# Mutations at the interface of a minibinder and a lipoprotein

Target lipoprotein: MNFNNIKVNFIVAIILISGCDNLGRSSKVADVKKNQDRSMGRQIFFDSCIKNDRHGTSLYDCADPAELLSVEISEKVQKSKKGKALIESGYRQWTPENNVEIRVKVSGGVVDRRSQGGGIVFIINNIESFDVARGSGI

Starting 68-residue binder: DYAGVTSPEEAREAFLELLVPFFANGRDPKKRRRYQRRARQLLRVVRRIGSEGLAELERNLKYMIEDD

Predicted starting complex, target first:
Amino acid sequence: MNFNNIKVNFIVAIILISGCDNLGRSSKVADVKKNQDRSMGRQIFFDSCIKNDRHGTSLYDCADPAELLSVEISEKVQKSKKGKALIESGYRQWTPENNVEIRVKVSGGVVDRRSQGGGIVFIINNIESFDVARGSGI
Amino acid sequence: DYAGVTSPEEAREAFLELLVPFFANGRDPKKRRRYQRRARQLLRVVRRIGSEGLAELERNLKYMIEDD
């Protein structure tokens, strides 16, 4: 029986898929919100959309914006050129005529603010890139 | 305190410096109230300068100050 080979192949495939999903691949906002406890203590990568209003900053899945994840920005990123540029682009969303959609590739971690009267919050620790376009609010 | 802000360019710089922590921390109600107080202070200065080129900045400061 190729039992050891079959088990090794399935285990390796499962481990590789799970490893890619957990360690190197972009997550969905909806999945992180669905699996909040599993998301704690991990570096998480998002390829998603970001919006800002007077209540704060949120991430959402660009194709499925039903779920919003509250965002904070680390001090390192706030002081960076990319961080300042992202923030400058984000406040343009306050003017509806600009019709701004911002897509981001960011990484960071989730912290639990539920004991403080909030929810979970994603802390942006790195901006790989972002792109500003006119949004879908036609 | 924005007493040293006298030009439109200085006002825009002060706004960007206020905007950074507001985006970064604006969801915390205590921090948000602190940034709103600073936004009110800057709004008084923007109105004192009175430049037509600050109309968008004045609107954005009013937006920050609004409560739900």

The target site combines a largely hydrophobic helical patch (Ile87, Tyr91, Trp94), a polar stretch from Arg54 to Ser58, and a strand spanning Ser70 to Ile73. All structures and binding changes are computed, with none measured in the laboratory. Each mutant is built on and compared with the reference, the best design so far. Mutated residues are the binder's, and the partners they contact are the target's.

## Helices facing the hydrophobic patch

E56M replaces a helix 3 glutamate that grazes target Thr95. In this variant, predicted binding is about as strong as in the starting design. Met56 makes no steady contact, suggesting a peripheral position, and is not retained.

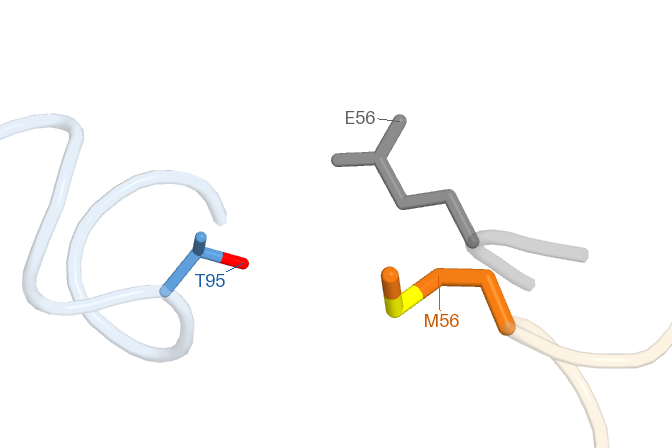
E56M near target Thr95, with the old side chain gray, the new one orange and target residues blue. Throughout, dashed lines are the polar contacts of just the one model drawn; the text follows the consensus of the predictions, so the two can differ.

F23I changes a helix 1 residue lying against Asn52, Ile87, Gly90, Tyr91 and Trp94, with a backbone hydrogen bond to Thr57. The predicted result is greatly improved binding, and this mutant becomes the reference. Ile23 keeps all these partners except Gly90. Binder Arg27 gains target Glu72 and Val121, while binder Glu66 loses its salt bridge to target Arg54. The smaller, branched side chain may let the binder settle closer to the strand.

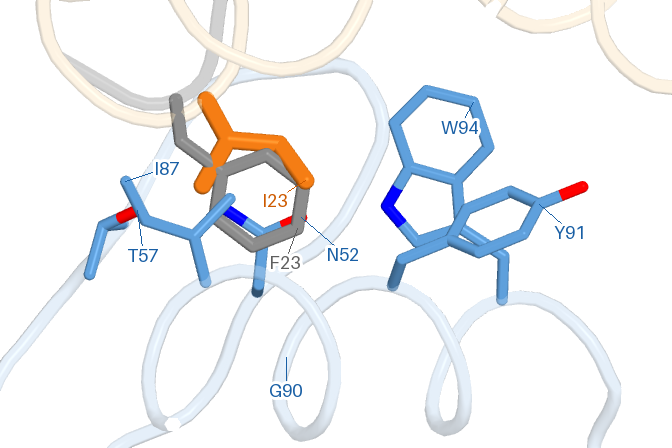
F23I among target Asn52, Thr57, Ile87, Gly90, Tyr91 and Trp94.

## The loops and their flanking helices

F22Y + R27K + Y63L alters two aromatics that touch Trp94, of which Tyr63 also hydrogen-bonds to the Arg54 backbone. It also replaces loop residue Arg27, which hydrogen-bonds to Ser58 and the His55 and Thr57 backbones. Once these mutations are made, the binder is expected to grip far more loosely. No reliable pose emerges, and the three effects cannot be separated.

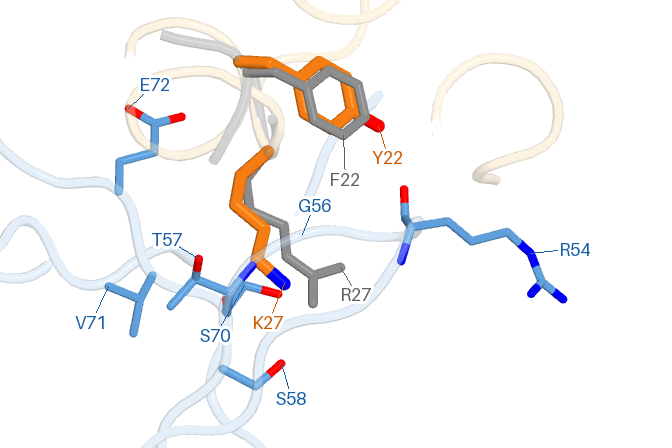
R27K and F22Y, overlaid on the earlier pose, with target Arg54, Gly56 to Ser58 and Ser70 to Glu72.

N25T + R27K + E66D changes Arg27 along with Asn25, at the end of helix 1 near Glu72, Ile73 and Gln78, and Glu66, which brushes Arg54 from the tail. Modelled binding is much weaker in this variant. Asp66 forms a salt bridge with Arg54, but Lys27 makes none of arginine's hydrogen bonds. That loss is plausibly costly, although Thr25 may contribute.

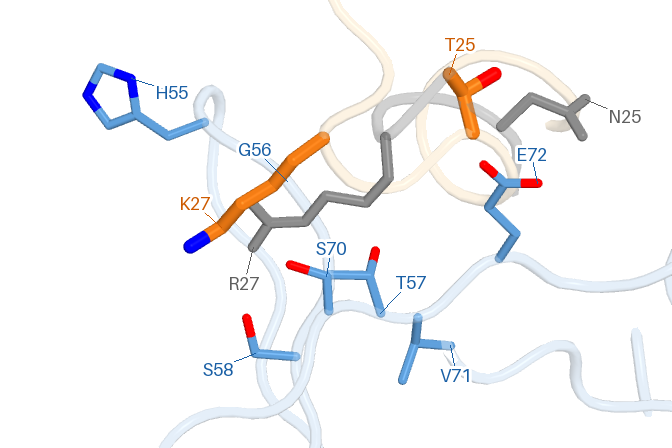
R27K and N25T near target His55 to Ser58 and Ser70 to Glu72.

R27Q alone removes the arginine that reaches from His55 across to Glu72 and Val121. The prediction is poorer binding. Gln27 hydrogen-bonds to Ser70 and the Thr57 backbone but has fewer partners, and binder Asp28 loses its backbone bond to target Glu72. In this loop sequence, arginine's reach or charge appears useful.

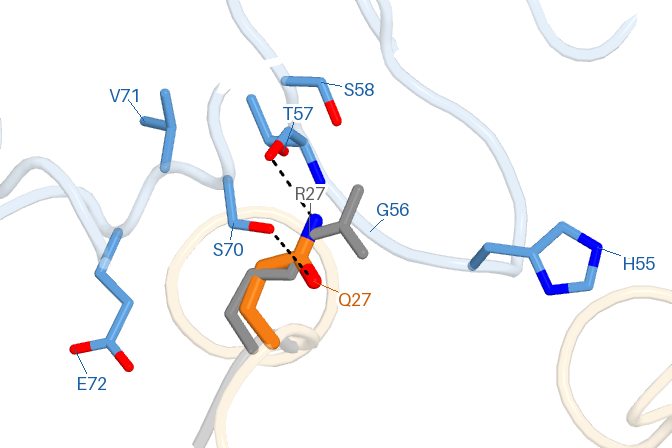
R27Q with target His55 to Ser58 and Ser70 to Glu72.

E66L places leucine at the tail position that brushes Arg54. With it, the binder should grip about as tightly as the reference, according to the model. Leu66 rests against Arg54 and bonds to it through the backbone, so the acid seems dispensable. The reference stands.

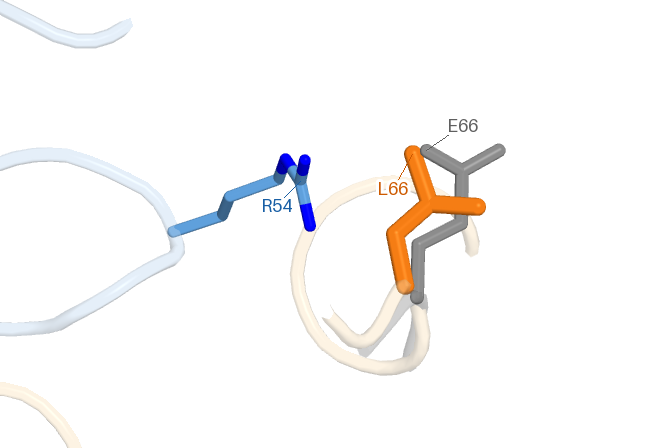
E66L beside target Arg54.

N25L replaces the asparagine that lightly touches Glu72, Ile73 and Gln78. The computed association is far weaker than in the reference. Leu25 finds no steady partner, and binder Arg27 loses its backbone partners at target His55 and Thr57. Asn25 may therefore shape the loop, as asparagines at helix ends often do.

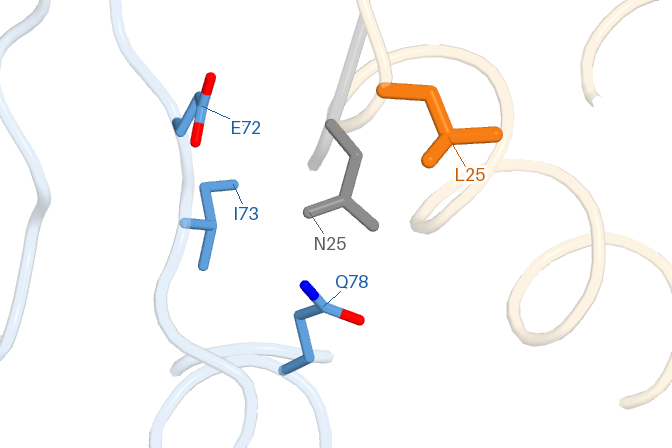
N25L near target Glu72, Ile73 and Gln78.

F15M + L19D + E66Q changes Glu66 and two helix 1 residues: Phe15, against Tyr91, and Leu19, against Tyr91 and Trp94. The predicted outcome is much poorer binding, with no dependable pose. Burying Asp19 against aromatic rings is the likeliest cause, though it is not tested alone.

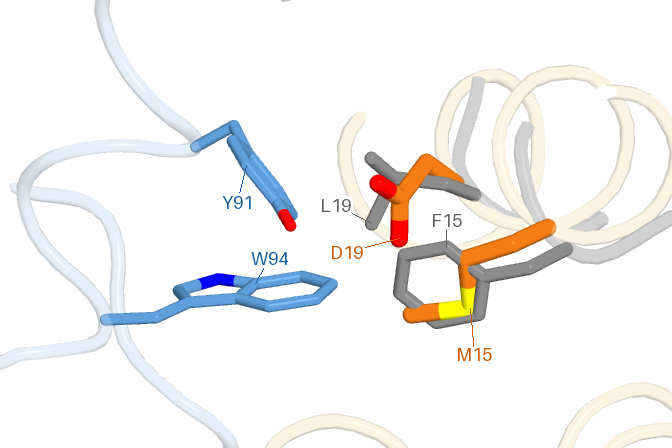
L19D and F15M facing target Tyr91 and Trp94.

R27M substitutes a nonpolar chain for the arginine bonded to His55, Thr57 and Ser58. After this change, the binder is expected to hold on more loosely. Met27 touches Gly56 and Ser70 but forms no hydrogen bonds, suggesting that this polar surface needs a donor.

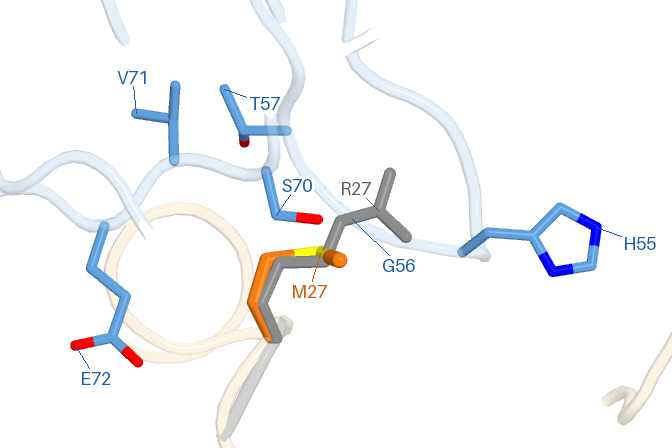
R27M, with the old binder overlaid on the new pose, near target His55 to Thr57 and Ser70 to Glu72.

P29M + R32M + D68K alters Pro29 (against Gly117) and Arg32 (bonded to the Arg54 backbone) in helix 2, and terminal Asp68 (salt-bridged to Arg54). Predicted binding is weaker in this variant. Neither methionine makes steady contact, and Lys68 cannot form the salt bridge. Any of these losses could matter.

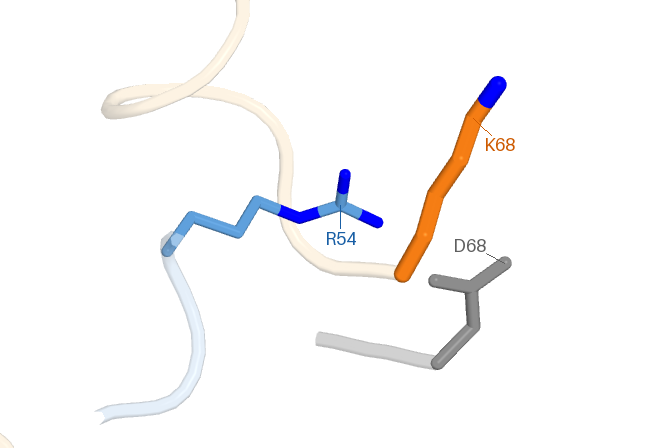
D68K beside target Arg54.

R32D reverses the charge of a residue that bonds to the Arg54 backbone and rests on His55. The modelled result is far poorer binding, with no trustworthy pose. Aspartate is probably too short, and cannot donate a hydrogen bond to a backbone carbonyl.

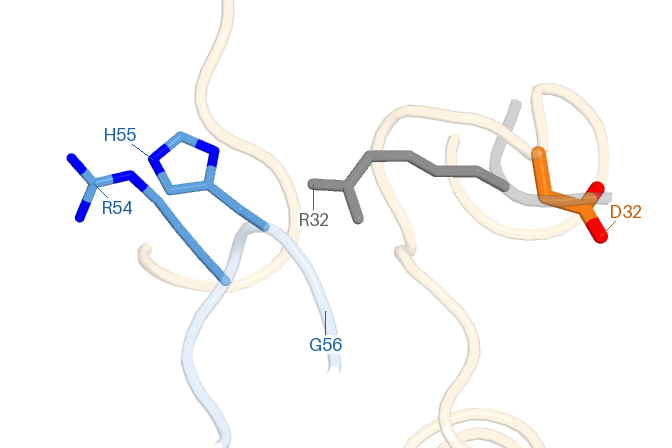
R32D, overlaid on the earlier pose, with target Arg54, His55 and Gly56.

D28N changes a loop aspartate whose backbone bonds to Glu72 and whose charge lies close to that acid. Once it is made, the binder is predicted to grip more tightly, and this mutant becomes the reference. Asn28 only skims Glu72 and Arg113, while binder Arg27 leaves target Glu72 and Val121. Relief of charge repulsion probably explains the gain.

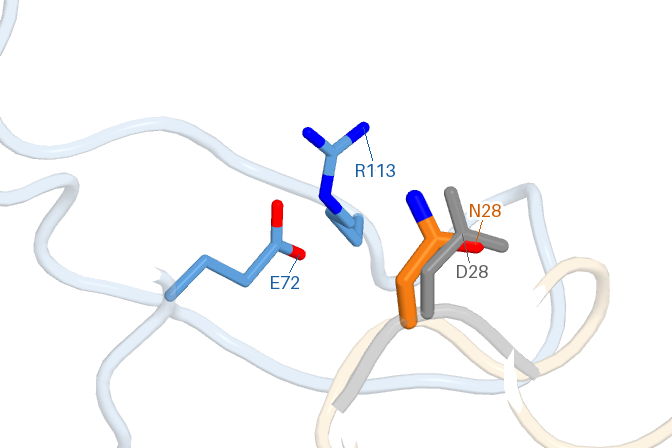
D28N near target Glu72 and Arg113.

E66R reverses the charge at a position now resting on Arg54. Computed binding is about as strong in this variant as in the reference, which is kept. Arg66 still contacts Arg54 despite their like charges, perhaps because an exposed tail can adjust.

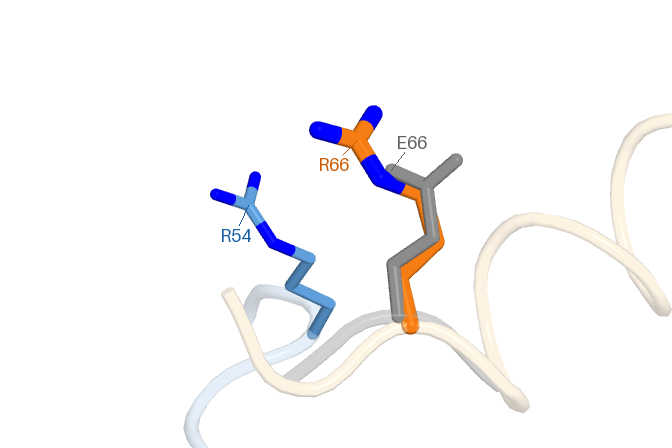
E66R beside target Arg54.

R27Q, now alongside Asn28, replaces an arginine bonded to Ser58 and the Thr57 backbone. Predicted binding is essentially unaffected, and the reference stays. Gln27 keeps both bonds and adds one to Ser70. Arginine may matter less now that it has left Glu72 and has no neighboring Asp28 to offset.

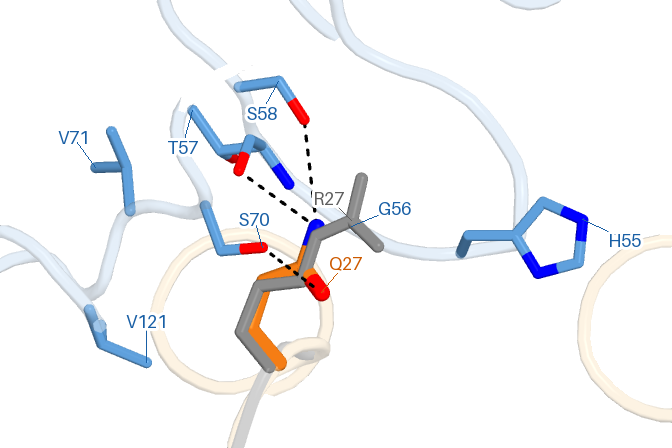
R27Q with target His55 to Ser58, Ser70, Val71 and Val121.

## The hydrophobic patch and its borders

V20F + R27Q + Y63D combines the same loop mutation with changes at Val20, against Ile87, and Tyr63, against Arg54 and Trp94. With these, the binder is expected to grip more tightly, and this mutant becomes the reference. Phe20 spans Lys84, Ile87 and Tyr91, Gln27 bonds to His55, Thr57 and Ser70, and Asp63 makes little contact. Broader hydrophobic coverage by Phe20 is a plausible reason, but no mutant isolates it.

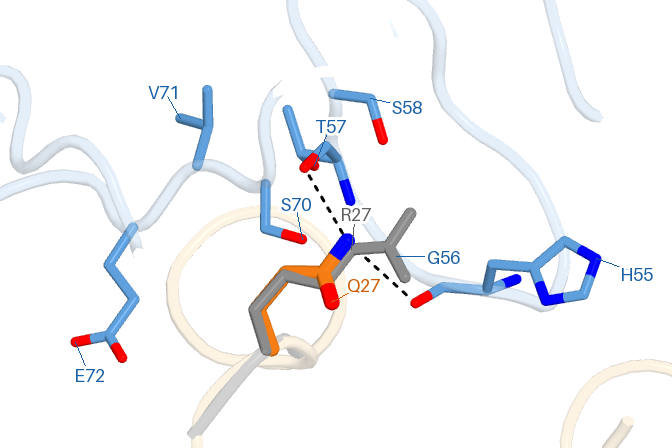
R27Q in the triple mutant, with target His55 to Ser58 and Ser70 to Glu72.

N60L replaces a helix 3 asparagine that lies against Trp94 and hydrogen-bonds to its backbone. Modelled binding is weaker in this variant. Leu60 keeps the packing but loses the bond, which extra hydrophobicity apparently cannot replace.

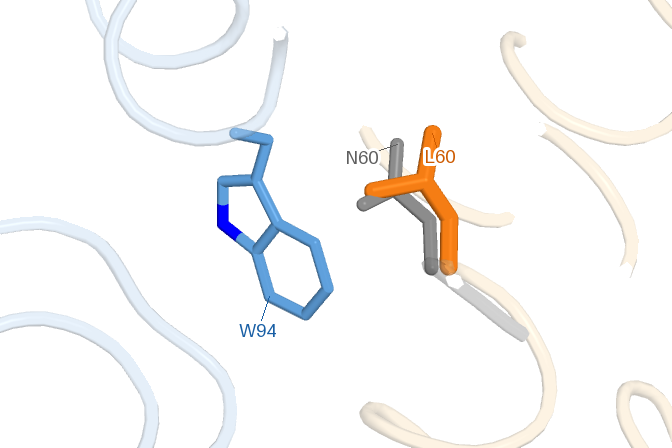
N60L beside target Trp94.

N25D + N28S + E56N changes three lightly engaged residues: Asn25 near Ile73 and Gln78, Asn28 near Glu72 and Arg113, and Glu56 near Trp94 to Pro96. The prediction is much poorer binding, without a credible pose. Such faint contacts do not explain this, though a disturbed loop around position 25 might.

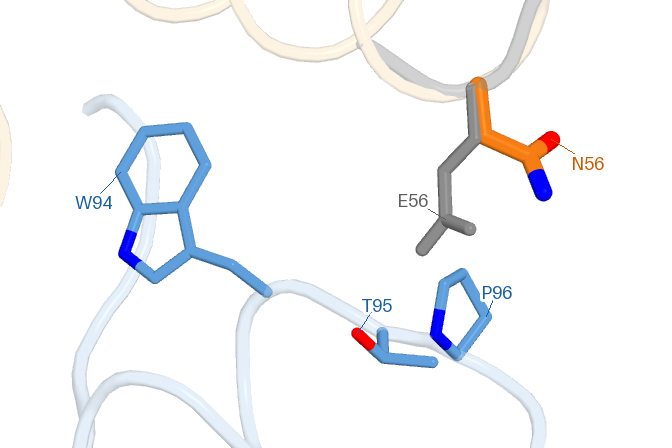
E56N, overlaid on the earlier pose, near target Trp94, Thr95 and Pro96.

F22L + A24K + E66K alters Glu66, Phe22 (against Arg54, Gly56 and Trp94) and Ala24 (against Gln78, with a backbone bond to Ile73). Once these are made, the predicted grip is far looser, and the pose is uncertain. Since position 66 tolerates arginine, crowding by Lys24 or loss of the Phe22 ring seems the more likely cause.

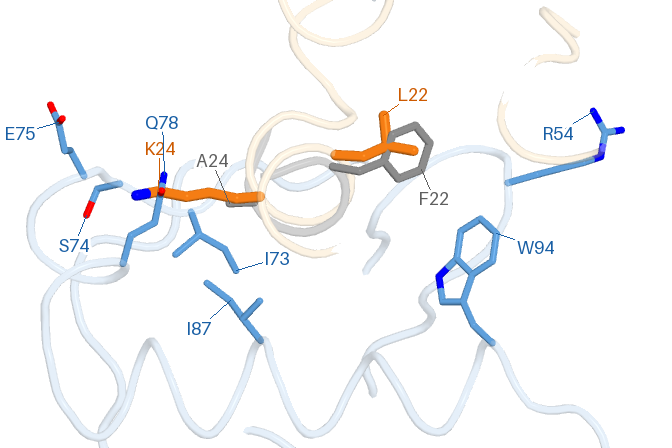
A24K and F22L, overlaid on the earlier pose, with target Arg54, Ile73 to Glu75, Gln78, Ile87 and Trp94.

## The resulting interface

The best design carries V20F + F23I + R27Q + D28N + Y63D. Its interface is confidently modelled, and it is predicted to bind far better than the starting design.

Final binder: DYAGVTSPEEAREAFLELLFPFIANGQNPKKRRRYQRRARQLLRVVRRIGSEGLAELERNLKDMIEDD

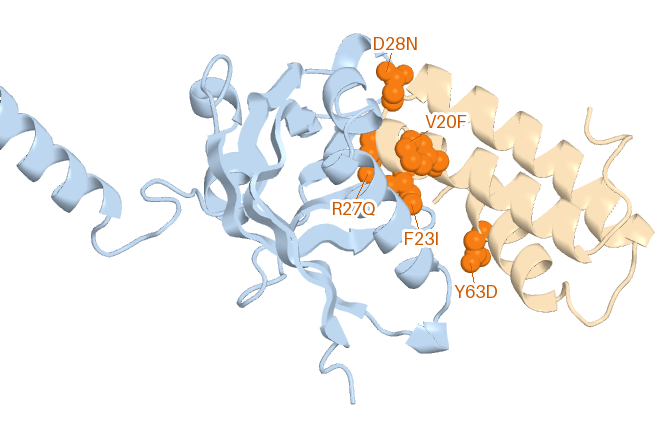
The final complex, with the target pale blue, the binder pale orange and side chains that differ from the start as orange spheres.

The predictions favor a hydrophobic helix 1 face over target Ile87, Tyr91 and Trp94, with isoleucine preferred to phenylalanine at binder position 23. Binder Leu19, Phe20 and Phe22 complete this face, and small Ala24 sits by the strand, although these are tested only in combination.

Around this core, the predictions favor hydrogen-bond donors on the binder: Arg32 toward the target Arg54 and His55 backbones, Asn60 toward the Trp94 backbone, and arginine or glutamine at position 27, the latter when paired with Asn28. Binder Asn25 is worth preserving despite its sparse contacts, while positions 56 and 66 tolerate the single substitutions tried. The changes to avoid are acids at binder positions 28 and 32, probably charge within the hydrophobic face, and nonpolar replacements at positions 25, 27 and 60.